# Substitutions in a minibinder against a non-specific lipid-transfer protein

The target is the non-specific lipid-transfer protein of Tripterygium wilfordii.

Target sequence: MSQSVWFLALFLFLFSRSALSETVNETSCSTIIQDVFPCLDFVDGSSKYPSTACCYGVKGISDSVNDKGDRKAICECLKNTLSSLGTAYDPNLVSQLPAMCGVPITIPPIKGDTDCTE

Starting binder sequence: DEIIDLLFERIAAIFEDLRERLRKASSNEEKREIAENFMREIEELIDSFEDRVRREGKGEEAEEYLKLLKKLKRYAKFFYLYLKAKIAENN

Computed backbone of the complex, before any changes:
């Protein structure tokens, strides 16, 4: 039952994505949000491990990073997005995602006061 | 199951309406208003199902449904944030 609700939410998310015409190949905030959507259960503590879909999203973000400007843009997007969700996530779990997914980028624990210039 | 099937039908209808309205919209302000109305409709739908479960359900089964509805509301909020970002990027 909980599996069915999760699939419904994911299906509807993907369905609406195609309705908005997806031409984004760059490090845009909408693309970052889309890529990390499957990670929500992990970063809120509901799942012990990030899903395969979550790790594919993290890898997609890592592959899009070309310079420090890209890193800053990703950090700012995640900071704004996660703060809009409130306190329903663990910043330390966010910072653990690259290592748990085998992705060679570093993400700080992201909270409302995180300095994204580092 | 009957509750989940009804919820799925209602959510699908809301998403189809969103898709149609976004296709017809001609300005970013109009698209932003459409996204806000979508979020309101989804929240009202989920709230109504929460109310129904509280009226008719008892015990652990009702608690499981309420947990699922809370998670669905959270996912809907995350999707809404995606829409806002997408609209802001596609002047």
């Amino acid at each position: 039952m909980s599996q069915s609700v999760w699939f419904l939410a994911l299906f509807l998310f993907l369905f609406s994505r195609s309705a908005l015409s997806e031409t984004v190949n760059e490090t845009s905030c909408s693309t970052i949000i889309q890529d990390v959507f499957p990670c929500l259960d992990f970063v809120d503590g509901s799942s012990k491990y990030p899903s395969t879909a979550c790790c594919y999203g993290v890898k997609g973000i890592s592959d899009s990073v070309n310079d420090k400007g890209d890193r800053k843009a990703i950090c700012e997007c995640l900071k704004n997005t996660l703060s809009s969700l409130g306190t329903a996530y663990d910043p330390n779990l966010v910072s653990q995602l690259p290592a748990m997914c085998g992705v060679p980028i570093t993400i700080p624990p992201i909270k409302g006061d995180t300095d994204c210039t580092e | 199951d009957e509750i989940i099937d009804l919820l799925f039908e209602r959510i699908a209808a809301i998403f189809e309406d969103l898709r149609e309205r976004l296709r017809k919209a001609s300005s970013n302000e109009e698209k932003r208003e459409i996204a806000e109305n979508f979020m309101r409709e989804i929240e009202e739908l989920i709230d109504s199902f929460e109310d129904r479960v509280r009226r008719e359900g008892k015990g652990e089964e009702a608690e499981e449904y309420l947990k699922l509805l809370k998670k669905l509301k959270r996912y809907a909020k995350f999707f809404y944030l995606y829409l806002k970002a997408k609209i802001a990027e596609n002047n």

All structures and effects on binding described here are computed predictions, not measurements.

## F to I at position 8

Is the design with F to I at position 8 worth synthesizing for tighter binding?

Likely yes: it is predicted to bind better. Binder F8 rests against target L8, whereas I8 meets target F7. The binder shifts, bringing its I4 to target Q3 and its L7 to target F7, and moving its F15 from target L12 to F11. The smaller, branched side chain may let the first helix settle differently. This design becomes the template, the best so far, on which further substitutions are made.

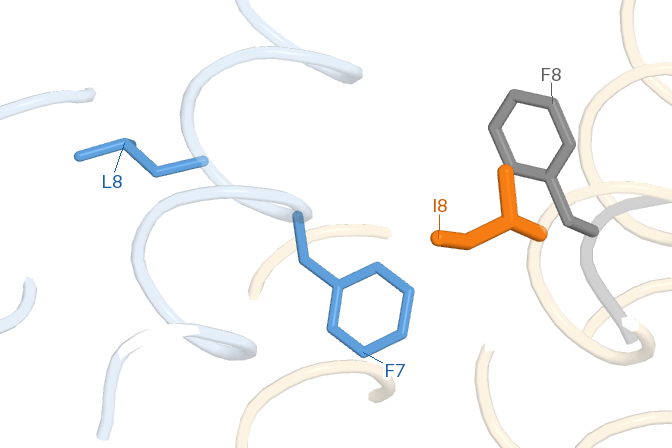
F to I at position 8 near target F7 and L8, with the old side chain gray, the new one orange and target residues blue. Throughout, dashed lines are the polar contacts of just the one model drawn; a bond that most other predictions lack is treated as absent in the text.

## L to V at position 72 and F to Y at position 79

Do L to V at position 72 and F to Y at position 79 make the binder stick better?

Yes, predicted binding improves. In the binder's third helix, V72 keeps target F7 but gives up F11, while Y79 retains target F11 and F15 and adds L14. Wider aromatic coverage of this hydrophobic patch may help, though neither substitution is tested alone. Both enter the template.

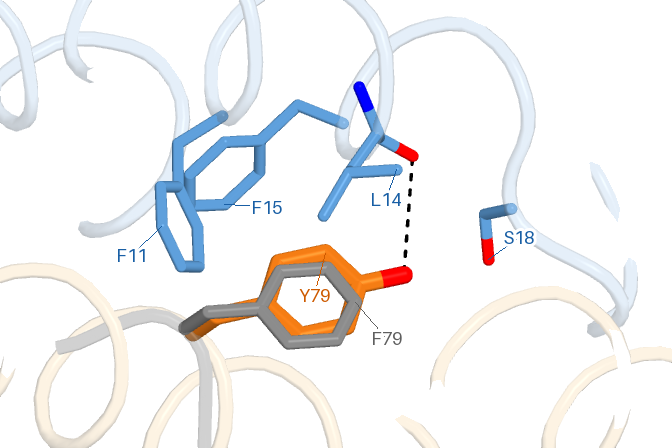
F to Y at position 79, with target F11, L14, F15 and S18.

## F to L at position 15

Does F to L at position 15 favour or disfavour binding?

It is predicted to do neither. Binder L15 keeps the contact with target L14 and adds F11, while binder Y82 and E89 lose packing against target S18 and S28, respectively. An aliphatic side chain seems to serve as well as a ring here. The template keeps F15.

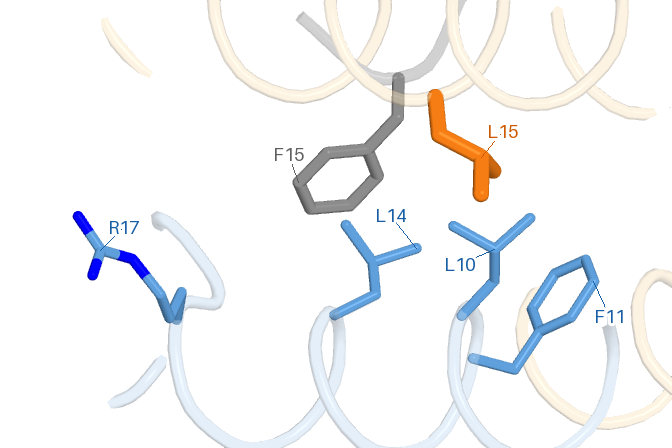
F to L at position 15, with target L10, F11, L14 and R17.

## L to F at position 7

What happens to binding with L to F at position 7?

It is predicted to fall sharply. Either side chain touches target F7, but binder I11 loses target F7 and L10, and binder K71 loses target S4. New contacts with target W6 and S18 apparently do not compensate. In this template, the larger ring may disturb its neighbours' packing. The substitution is dropped.

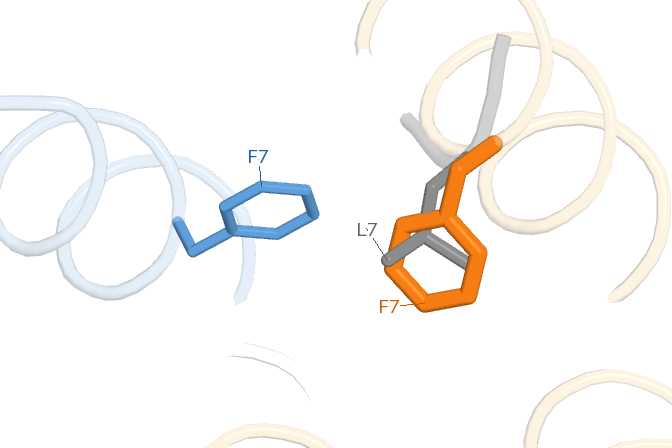
L to F at binder position 7, beside target F7.

## Y to F at position 75

Is Y to F at position 75 worth making if the goal is tighter binding?

No, the design is expected to bind worse. The ring still lies among target F7, L8, F11, F37 and L40, but without the hydroxyl it loses its hydrogen bond and packing with target D41. That polar link probably accounts for the difference, and the template keeps Y75.

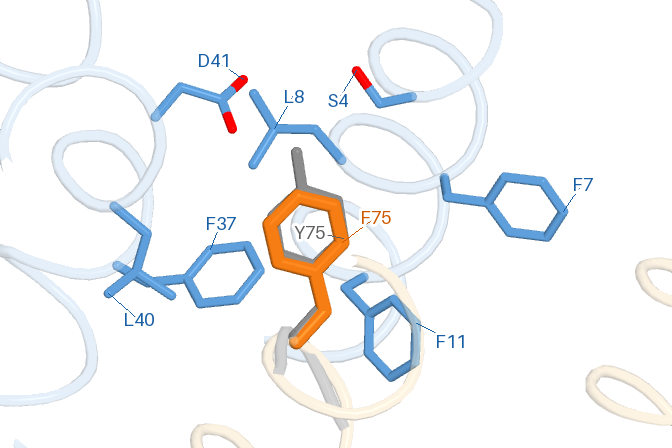
Y to F at position 75, with target F7, L8, F11, F37, L40 and D41.

## L to P at position 81 and A to M at position 85

Do L to P at position 81 and A to M at position 85 strengthen the binder's hold?

No, predicted binding is far worse, and the binder can no longer be placed reliably. In the template, L81 lies against target T81 and S84, and A85 against target C29 and S30. Proline may break the third helix, and methionine may be too large for alanine's space, but their effects cannot be separated. Neither is kept.

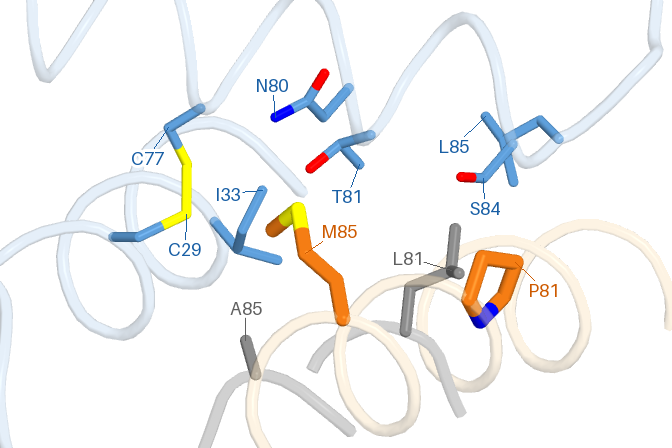
L to P at position 81 and A to M at position 85, with target C29, I33, T81, S84 and L85.

## I to N at position 87 and E to D at position 89

Do I to N at position 87 and E to D at position 89 favour or disfavour binding?

They strongly disfavour it in the prediction. Binder I87 only grazes target L20, and N87 has no stable partner. Binder D89 still hydrogen-bonds to target S30 and adds a bond to S28, but loses the one to the C29 backbone. The binder shifts, and its I4, L7 and I11 all leave target F7. The shorter acid may pull it out of position, although N87 could contribute. The template is unchanged.

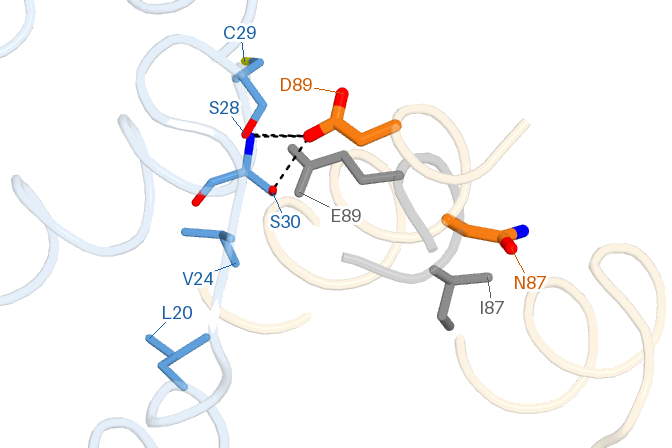
I to N at position 87 and E to D at position 89, with target L20, S28, C29 and S30.

## A to L at position 12 and F to M at position 78

How does binding respond to A to L at position 12 and F to M at position 78?

It is predicted to rise. Binder A12 has no lasting contact, whereas L12 reaches target L10. Binder M78 keeps target I33, F37, L40, T81 and L85, losing only V36. Binder I8, L18 and I87 also gain target L10, A19 and L20, respectively. Leucine plausibly fills a gap while flexible methionine fits the existing hydrophobic site, but the credit belongs to the pair. Both join the template.

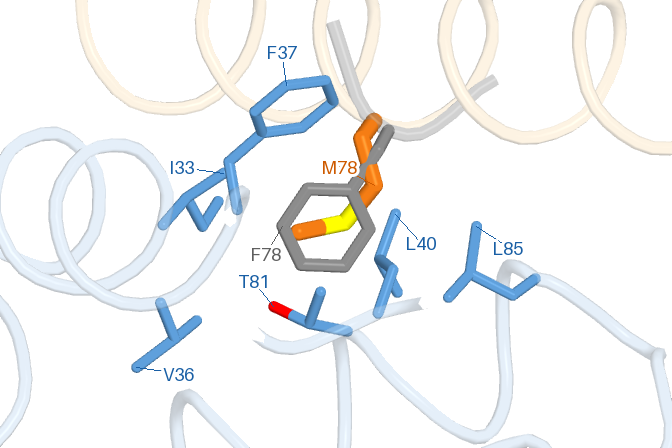
F to M at position 78, with target I33, V36, F37, L40, T81 and L85.

## K to Q at position 31

Is K to Q at position 31 worth synthesizing to gain affinity?

Probably not; predicted binding looks unchanged. This second-helix position only brushes target L20 with either side chain, so its charge seems to matter little. Binder E89 gains packing against target S30, while binder K71 loses its salt bridge to target D44. The template keeps K31.

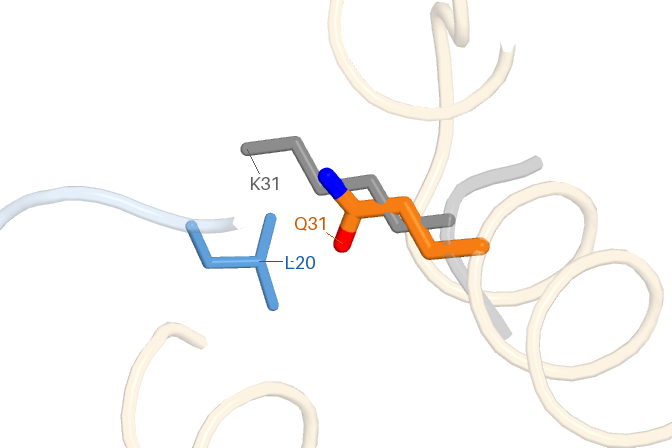
K to Q at position 31, with target L20.

## I to L at position 4 and I to P at position 8

Does the binder stick better with I to L at position 4 and I to P at position 8?

No, modelled binding stays roughly where it was. Binder position 4 leaves target F7 and merely skims Q3, while position 8 keeps target F7 and trades L10 for W6. Binder K71 loses its links to target S4, D44 and S46. The contacts do not explain why these losses, and a proline in a helix, cost so little. Neither substitution is adopted.

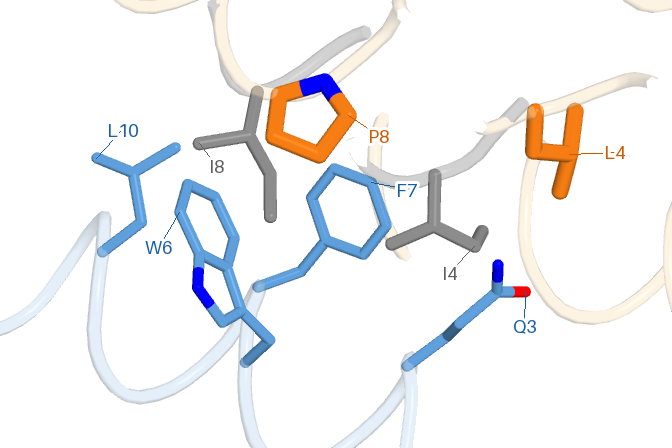
I to L at position 4 and I to P at position 8, with target Q3, W6, F7 and L10.

## N to D at position 37

Does N to D at position 37 help or hinder binding?

It is predicted to do neither. This second-helix position has no stable target contact before or after, so the new charge presumably goes unfelt. Elsewhere, binder D1 gains a hydrogen bond to target Q3, while binder L18 and I87 lose target A19 and L20. The template keeps N37.

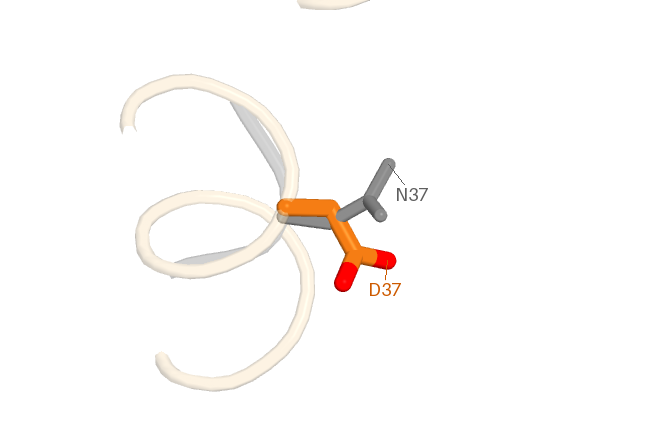
N to D at position 37, with no target residue near enough to draw.

## L to T at position 68

What becomes of binding with L to T at position 68?

It is expected to stay put. Binder T68 meets target Q3, S4 and F7 just as leucine does, and binder I4 and Y65 pick up target Q3. This partly polar patch seems to accept either side chain. The template keeps L68.

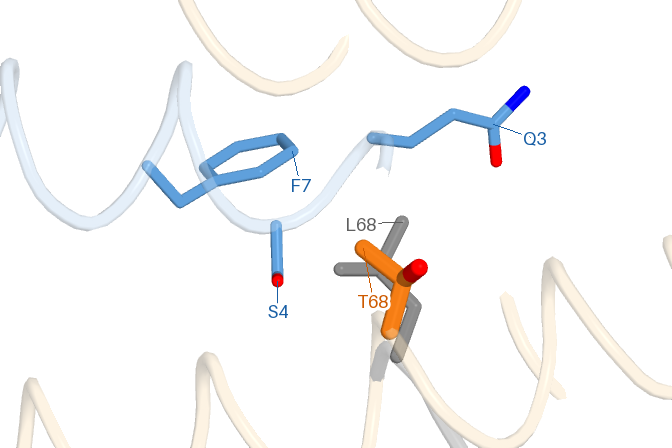
L to T at position 68, with target Q3, S4 and F7.

## I to P at position 8 and L to I at position 69

Is a design with I to P at position 8 and L to I at position 69 worth making for tighter binding?

No, it is predicted to bind worse. Binder P8 again swaps target L10 for W6, and position 69 has no consistent target contact either way. Binder I4 loses target F7, binder L18 loses target A19, and binder K71 loses its bridge to target D44. Since P8 is tolerated alongside L4, the cost may come from I69 or from how proline suits its neighbours. Both substitutions are dropped.

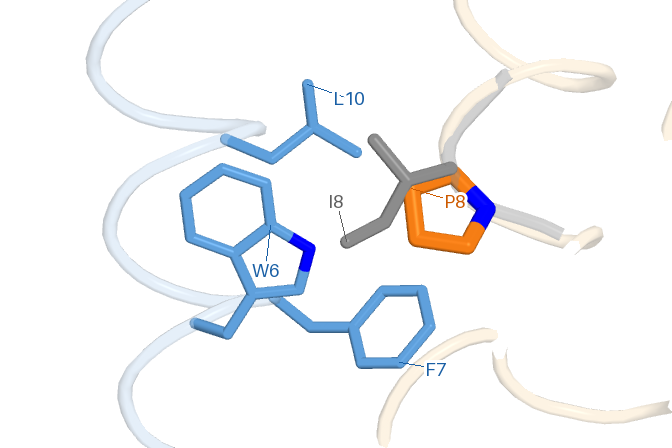
I to P at position 8, with target W6, F7 and L10.

## I to L at position 4 and L to F at position 7

Do I to L at position 4 and L to F at position 7 tighten the binder's grip?

No, computed binding is about the same. Binder L4 moves to target Q3, and the new ring keeps position 7 against target F7. Binder I8 and I11 lose target L10, but binder F15 gains target L10 and F11. The earlier penalty for this ring thus appears to depend on context, either L4 or the updated template. Neither substitution is carried forward.

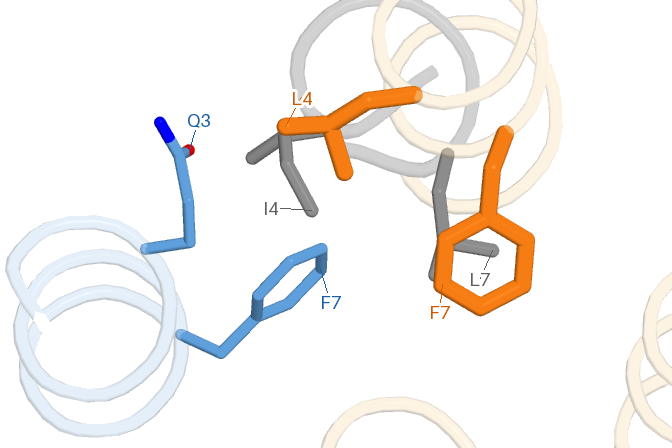
I to L at position 4 and L to F at position 7, with target Q3 and F7.

## L to M at position 7 and I to V at position 8

Is binding favoured or disfavoured by L to M at position 7 and I to V at position 8?

It is predicted to be strongly disfavoured. Both positions leave target F7: binder M7 finds no stable partner, and V8 moves to target S4 and L8. As the binder shifts, its I4 also loses target F7, and its I11 and L12 lose target L10. The replacement contacts seem a poor exchange for that hydrophobic cluster, though neither substitution can be singled out. The template stands.

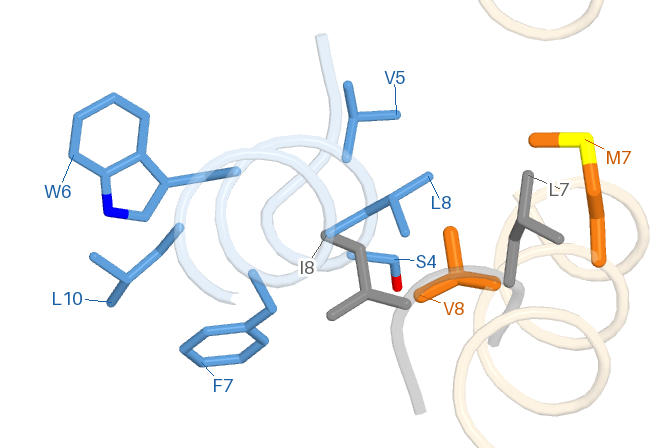
L to M at position 7 and I to V at position 8, with target S4, W6, F7, L8 and L10.

## A to F at position 76

What happens to binding with A to F at position 76?

It is predicted to go down. Binder F76 touches target F11, as alanine already does, while binder I8 and I11 lose target L10 and binder L18 loses target A19. The added bulk may prop the first helix away from the target. The template keeps A76.

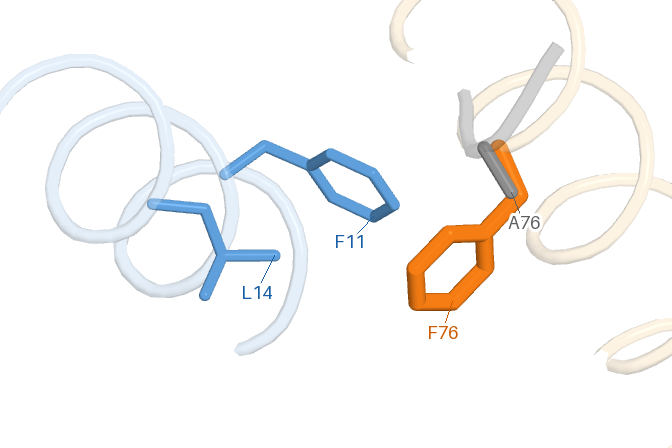
A to F at position 76, with target F11 and L14.

## What this target wants from a binder

The best design combines F to I at position 8, A to L at position 12, L to V at position 72, F to M at position 78 and F to Y at position 79. It is predicted to bind far better than the start, with a confidently modelled interface.

Final binder sequence: DEIIDLLIERILAIFEDLRERLRKASSNEEKREIAENFMREIEELIDSFEDRVRREGKGEEAEEYLKLLKKVKRYAKMYYLYLKAKIAENN

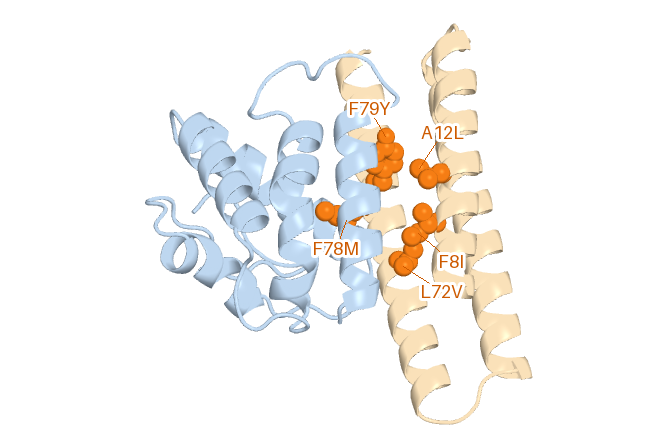
The final complex, with the target pale blue, the binder pale orange and side chains that differ from the start as orange spheres.

The predictions favour a largely hydrophobic face built from the binder's first and third helices. On the first, aliphatic I4, L7, I8, I11 and L12 cover target F7 and L10, and position 15 accepts F or L. On the third, V72, small A76 and aromatic Y79 follow the target helix from F7 to F15, while M78 fits among target I33, F37, L40 and L85.

Polar contacts border this face. The best supported is the hydrogen bond from binder Y75 to target D41. Basic K71 and R74 on the binder meet the target's acidic D41 and D44 patch, and binder E89 reaches the backbone of target C29 and S30. The substitutions tried at binder positions 31, 37 and 68 make little predicted difference.

The predictions argue against removing the Y75 hydroxyl or placing a large ring at position 76, and a ring at position 7 is risky. They also disfavour the binder pairs P81 with M85, N87 with D89, P8 with I69, and M7 with V8. Among designs that still dock, the largest predicted losses accompany first-helix side chains coming away from target F7, so that packing looks worth preserving.